# Nanobody substitutions at an interface with reactive intermediate/imine deaminase

The target was a bacterial reactive intermediate/imine deaminase.

Target sequence: MPFSPGVLAGSTLYVAGHLGRDPVTSQLAKGGIEGETRQALANIGEVLKAAGMSFRDVTTVTAFITDFKEFDRFNTVYREFFPKDPPARATVQVAALNAGARVELQMIAVKP

Starting nanobody, numbered sequentially along the chain: QVQLVESGGGVVQPGRSLRLSCAASGFTSRIYVMGWYRQAPGKQRELVASISSSDGDTNYADSVKGRFTISRDNSKNTMYLQMNSLKPEDTAVYYCAKKAFSRWRLYTYWGQGTQVTVSS

Backbone model:
Amino acid sequence: MPFSPGVLAGSTLYVAGHLGRDPVTSQLAKGGIEGETRQALANIGEVLKAAGMSFRDVTTVTAFITDFKEFDRFNTVYREFFPKDPPARATVQVAALNAGARVELQMIAVKP
Amino acid sequence: QVQLVESGGGVVQPGRSLRLSCAASGFTSRIYVMGWYRQAPGKQRELVASISSSDGDTNYADSVKGRFTISRDNSKNTMYLQMNSLKPEDTAVYYCAKKAFSRWRLYTYWGQGTQVTVSS
Repeated sequence: MPFSPGVLAGSTLYVAGHLGRDPVTSQLAKGGIEGETRQALANIGEVLKAAGMSFRDVTTVTAFITDFKEFDRFNTVYREFFPKDPPARATVQVAALNAGARVELQMIAVKP
Repeated sequence: QVQLVESGGGVVQPGRSLRLSCAASGFTSRIYVMGWYRQAPGKQRELVASISSSDGDTNYADSVKGRFTISRDNSKNTMYLQMNSLKPEDTAVYYCAKKAFSRWRLYTYWGQGTQVTVSS
């Protein structure tokens, strides 16, 4: 792969952009943007766990969505993972994502 | 050298149980995620269960929930998969995997696999 799923530099974890792909088959999760969002967050969760971190350690999120008509549906799943004290976030609509994906998430996490 | 060695596979009848073990050696990191994956003939490898070293949090594929249990014994550096109520569709080569950061990079290490066959 030409990029790492995450890079740990001291106490800071740089999480690559993750699509809602099944981590074994690489196929996009079923269930539209909700399914893809849940899978992308689950994939990021595995990177966080491998660094001894959790979603509470996430400071910044960048979200890429292909259709803002689905923004509220994206947020519904997103807030399950960030129920309190959410991180900073930018959300942008892009022309396309790889594999025809609906959402991609990139994050930075910091452990004190 | 980093090694993962699976054991406990075999041939069993439907409804029976097996316990898989994964012995890890050569690892220095105390923070990691370990898991079991399986691959049936002609199919892609799939996640079965995973467990975090930091908080013991577990995750299971829907197809095995309630039947399989993942656990760890830190004193032996060994991970287990208890497989109850086995079905023919559980037939696969089962692989142990470990994800951990070494310095800046996230590595995934794989075992060689152990065959589980569930048939009459």

All structures, and every judgement of whether binding rose, fell or held steady, were computed rather than measured.

## CDR1 and CDR2 near the target helix

In round 1, the nanobody substitution S54→G ranked lower than the starting design, which served as the reference until a variant surpassed it. S54, in CDR2, had only grazed target loop residue G52, and the glycine variant could not be placed reliably on the target. So light a contact hardly explains the loss, although glycine may have made CDR2 more flexible.

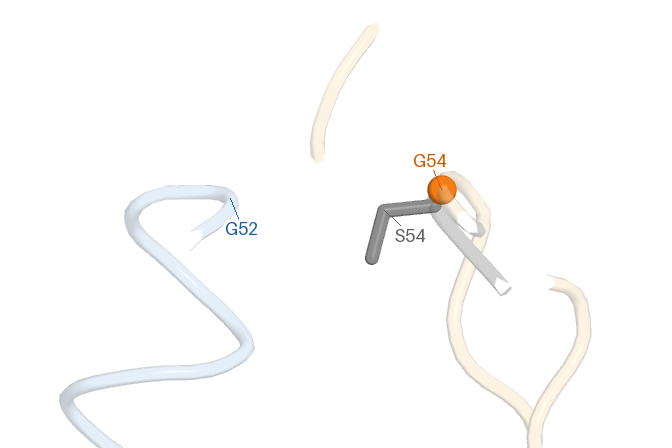
S54→G is shown beside target G52, with the old side chain in gray, the new residue in orange and the target in blue. Throughout, dashed lines are the polar contacts of just the one model drawn; the text goes by what most predictions agree on, which may be fewer bonds.

Round 2 tested I31→V in CDR1, which ranked about level with the reference and was not kept. Isoleucine had rested against target A51 and G52, where a helix gives way to a loop, whereas the shorter valine reached only A51. Elsewhere, binder R105 gained a hydrogen bond to target S4, and binder W104 lost its packing against target L8. These changes may have offset one another.

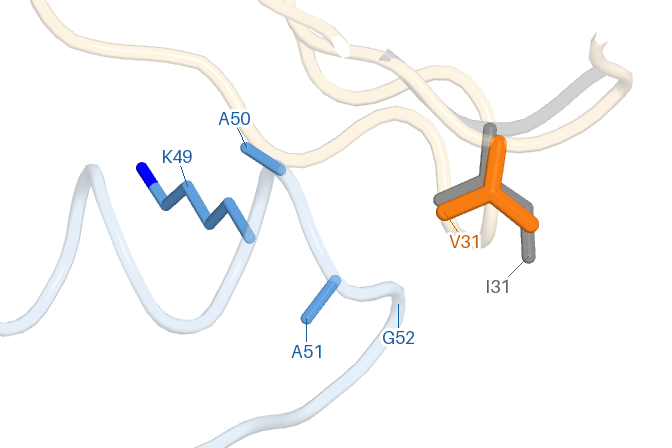
I31→V is shown with target K49, A50, A51 and G52.

V33→E, in round 3, was predicted to impair binding. The CDR1 valine had lain against K49 and A50 of the target helix, and no dependable arrangement emerged for the variant. A carboxylate was probably a poor replacement for a small nonpolar group next to an alanine, even with a lysine nearby.

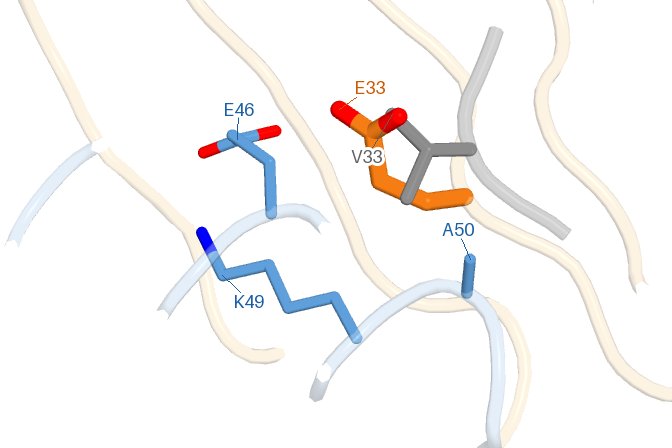
V33→E is shown with target E46, K49 and A50.

In round 4, S52→L came out behind in the prediction. Binder S52, in CDR2, had made marginal contact with target K49. The model of the leucine variant was too uncertain to interpret, so crowding by the larger side chain is only a possible explanation.

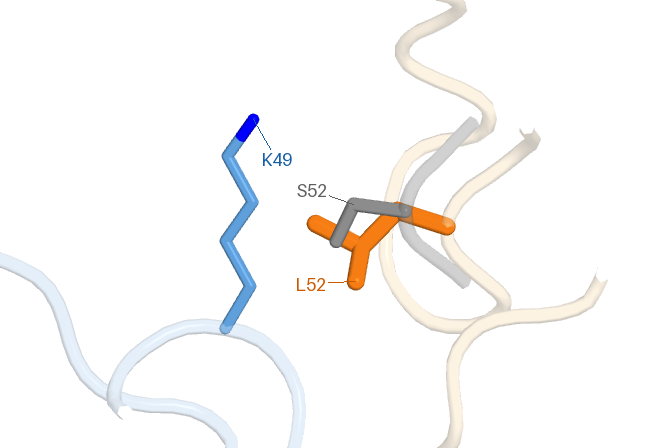
Binder S52→L is shown next to target K49.

Round 5 introduced V33→R, which was predicted to destabilize the complex. Whether arginine preserved the valine's contacts with target K49 and A50 was unclear, because the binder's position was poorly defined. Both charges had now fared worse than valine, suggesting that this site suited a compact, uncharged side chain.

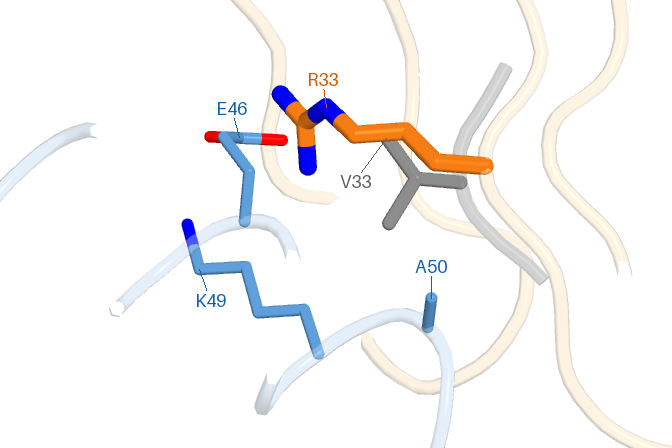
V33→R is drawn with target E46, K49 and A50.

With I31→N, round 6 ranked higher than the starting design and supplied the new reference. Asparagine lay against target A51 and G52 just as isoleucine had, while binder W104 lost its packing against target L8. A polar amide can be comfortable at the end of a helix, where backbone groups are often exposed, but no new hydrogen bond appeared and the contacts did not explain the gain.

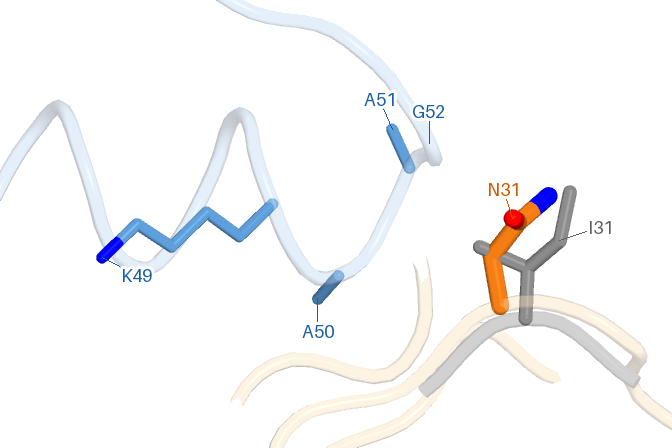
I31→N is shown with target K49, A50, A51 and G52.

Y32→I, made on the N31 reference in round 7, ranked far lower. The CDR1 tyrosine had only brushed target K49 and A50, yet its replacement left no trustworthy model of the complex. Direct contact did not account for so large an effect. The aromatic ring may instead have supported the shape of the binding loops.

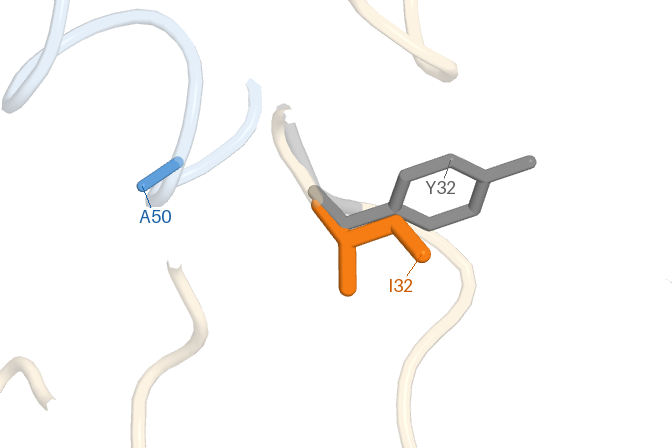
Y32→I is shown near target A50.

## CDR3 and CDR1 across the target helix and strands

In round 8, F101→S was predicted to impair binding severely. This CDR3 phenylalanine had bridged target strand residues G6, L8 and L13 and helix residues A50 and A51. The serine variant had no reliable placement, and its small polar side chain presumably could not cover that broad nonpolar patch.

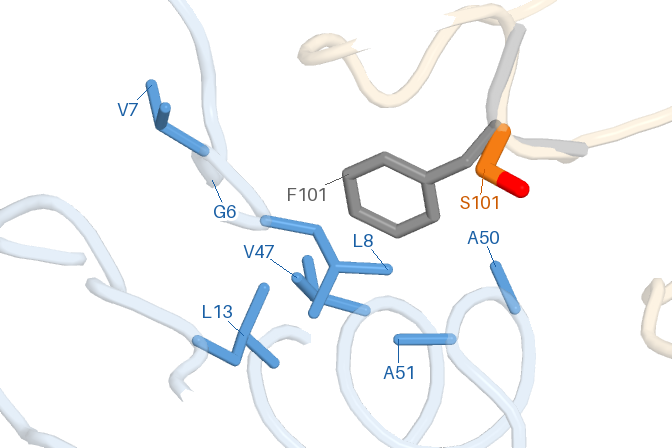
F101→S is shown among target G6, V7, L8, L13, V47, A50 and A51.

K99→M came out ahead in the prediction in round 9 and was carried forward with N31. The CDR3 lysine had scarcely reached target A50, whereas methionine settled against both E46 and A50. Although E46 is acidic, the lysine had formed no salt bridge with it. A flexible, neutral side chain probably fitted this face of the helix better, with no charge to be stripped of water.

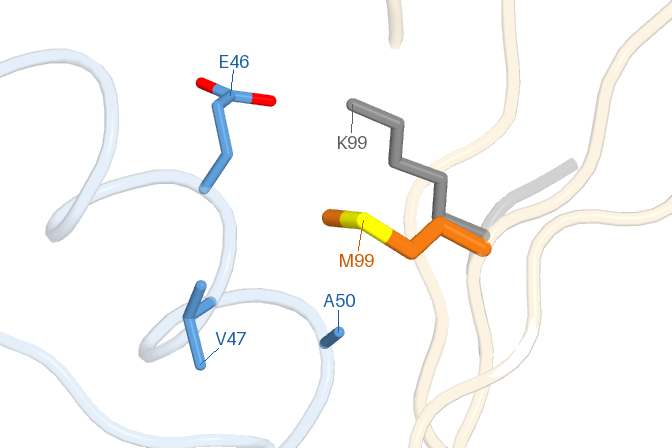
K99→M is shown with target E46, V47 and A50.

Round 10 tested N31→F in CDR1 and left the ranking essentially unchanged, so asparagine stayed. Both side chains met target A51 and G52. The ring found no additional partner, but its tolerance argued against polarity alone as the reason asparagine had outranked isoleucine.

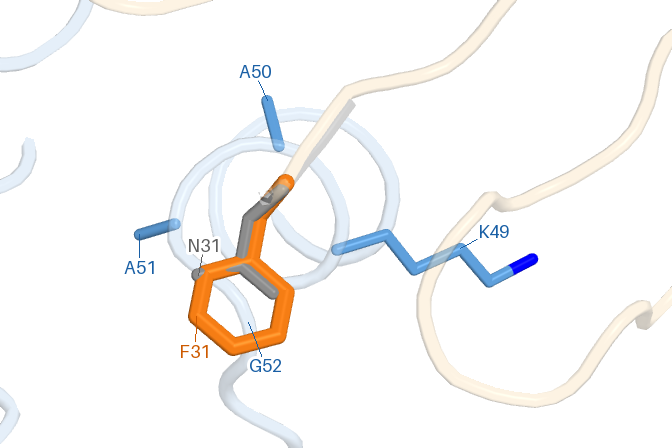
N31→F is drawn with target K49, A50, A51 and G52.

In round 11, W104→G was predicted to stabilize the complex greatly, and it joined N31 and M99 in the reference. In the preceding reference, this CDR3 tryptophan had leaned on target L8 and shared a backbone-to-backbone hydrogen bond with it. Glycine kept the bond and gave up the packing.

Neighboring contacts also changed. Binder R105 came to rest against target S4, while binder L106 lost contact with target P5 and gained both packing and a backbone hydrogen bond with target G6. Removing the bulky ring, or adding glycine's backbone freedom, plausibly let CDR3 pair more fully with the target strand.

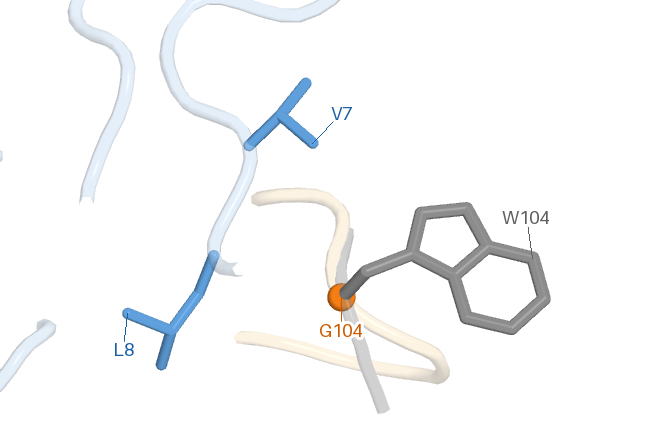
W104→G is shown beside target V7 and L8.

Round 12 applied V33→E to this updated reference, and the variant fell far behind in the prediction. Glutamate retained the valine's contacts with target K49 and A50 but brought its negative charge close to target E46. Binder N31 lost contact with target A51, and binder F101 with target G6 and V7. Repulsion and the disturbed packing apparently outweighed a new salt bridge between binder D55 and target K49.

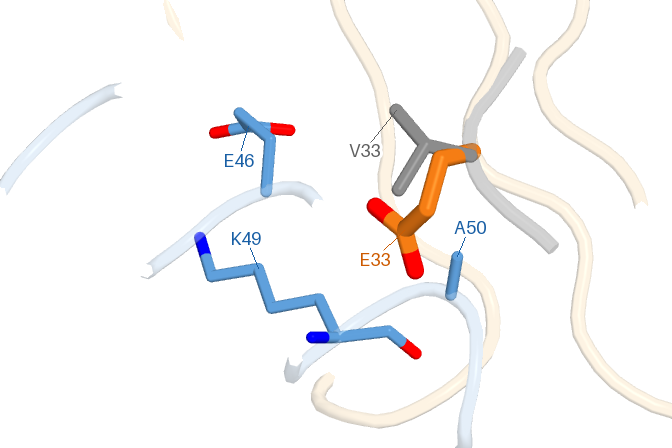
V33→E is drawn alongside target E46, K49 and A50.

F101→W ranked far lower in round 13. Like phenylalanine in the reference, tryptophan contacted target G6, V7, L8, L13, A50 and A51, and it added a hydrogen bond to the backbone of A50. The contacts therefore did not explain the drop. Taken with the serine result, it suggested a site closely matched to the size and nonpolar character of a phenyl ring.

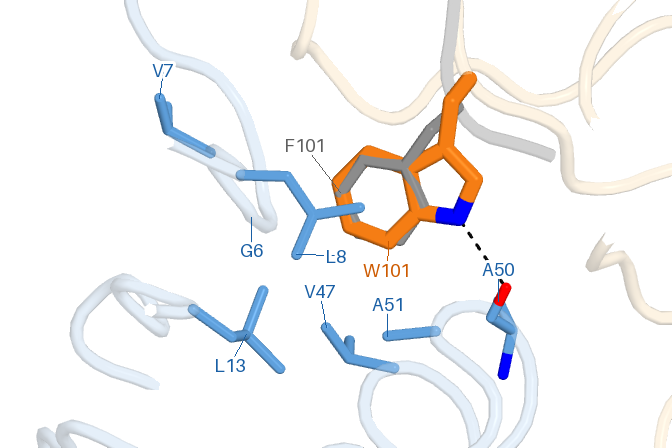
F101→W is shown among target G6, V7, L8, L13, V47, A50 and A51.

## The target surface from E46 to G52

In round 14, S52→A was predicted to leave binding about the same and was not adopted. In this reference binder S52 sat against target K49, and alanine did likewise. The hydroxyl thus seemed dispensable. Given the earlier result with leucine, small size probably mattered more at this CDR2 position.

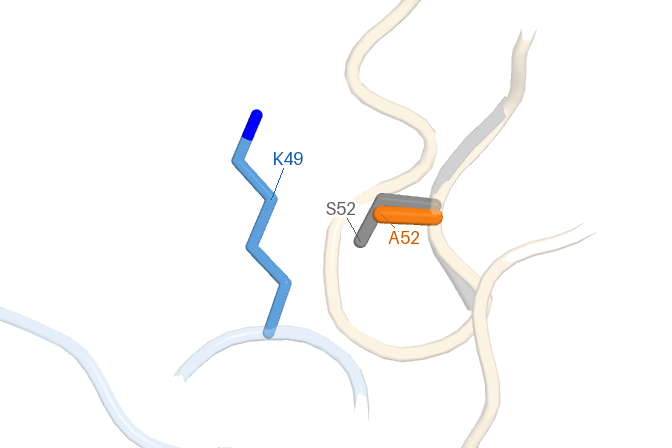
Binder S52→A is shown next to target K49.

Round 15 repeated N31→F, now in the presence of G104, and it again came out roughly even in the prediction. Contacts with target A51 and G52 were preserved, and the reference kept asparagine. The change in CDR3 had evidently created no preference between these two CDR1 side chains.

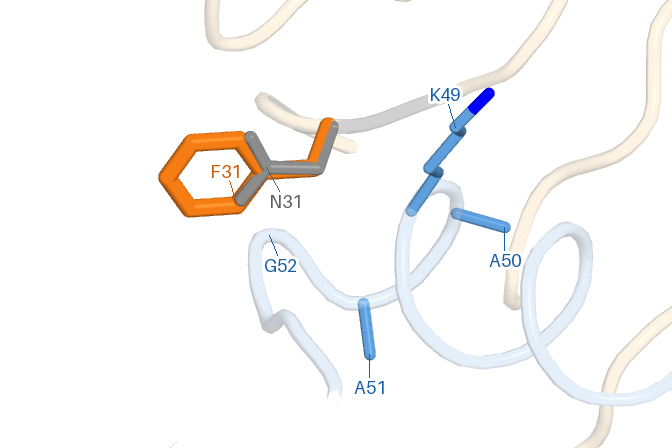
N31→F is shown alongside target K49, A50, A51 and G52.

M99→R, in round 16, was predicted to destabilize the complex. Methionine's packing against target E46 and A50 gave way to glancing contacts with target P5, E46, V47 and A50, and no salt bridge formed. Arginine thus resembled the original lysine, supporting the inference that neutral packing served this position better than a positive charge.

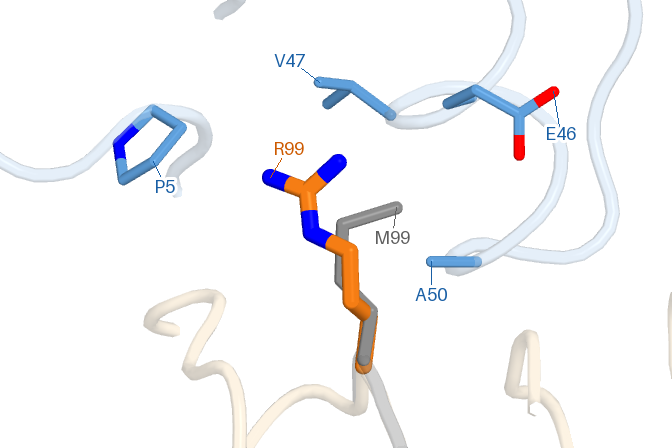
M99→R is shown with target P5, E46, V47 and A50.

## The interface as a whole

The best design overall carried I31→N + K99→M + W104→G. It ranked far higher than the starting nanobody, and its interface was predicted with confidence.

Final nanobody sequence: QVQLVESGGGVVQPGRSLRLSCAASGFTSRNYVMGWYRQAPGKQRELVASISSSDGDTNYADSVKGRFTISRDNSKNTMYLQMNSLKPEDTAVYYCAKMAFSRGRLYTYWGQGTQVTVSS

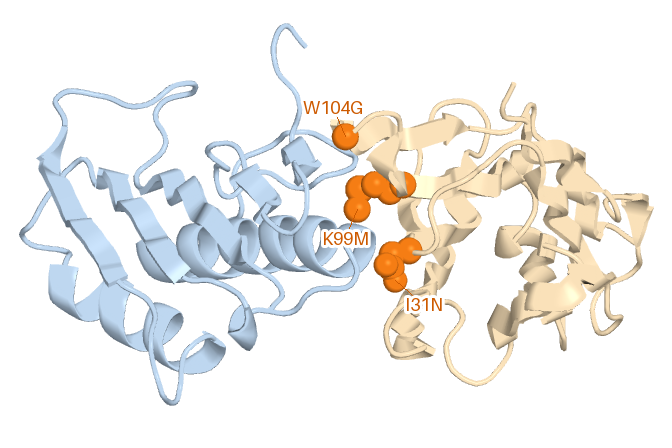
The whole final complex is shown with the target in pale blue, the binder in pale orange and the side chains that differ from the start as orange spheres.

The predictions favored a binder whose CDR3 engaged both the target's strands and its helix. Phenylalanine at binder position 101 spanned the nonpolar patch between them, and neither serine nor tryptophan could stand in for it. Glycine was strongly preferred to tryptophan at 104, with the backbones of binder G104 and L106 hydrogen-bonded to target L8 and G6, respectively. Along the helix, the preferred side chains were uncharged: methionine at binder 99 against target E46 and A50, and valine at binder 33 against target K49 and A50.

Around this core, the predictions favored keeping binder Y32 and S54, a small residue such as serine or alanine at 52, and asparagine or phenylalanine at 31. The modelled interface also included a salt bridge from binder D57 to target K49, with framework residues Y37 and R45 against target V24 and framework Q44 against target T25, although none of these positions was varied.

The changes to avoid, according to the predictions, were charge of either sign at binder 33, positive charge at 99, a bulky residue such as leucine at 52 and tryptophan at 101 or 104. An oppositely charged target residue nearby, or an extra side-chain hydrogen bond, was not by itself enough to improve predicted binding.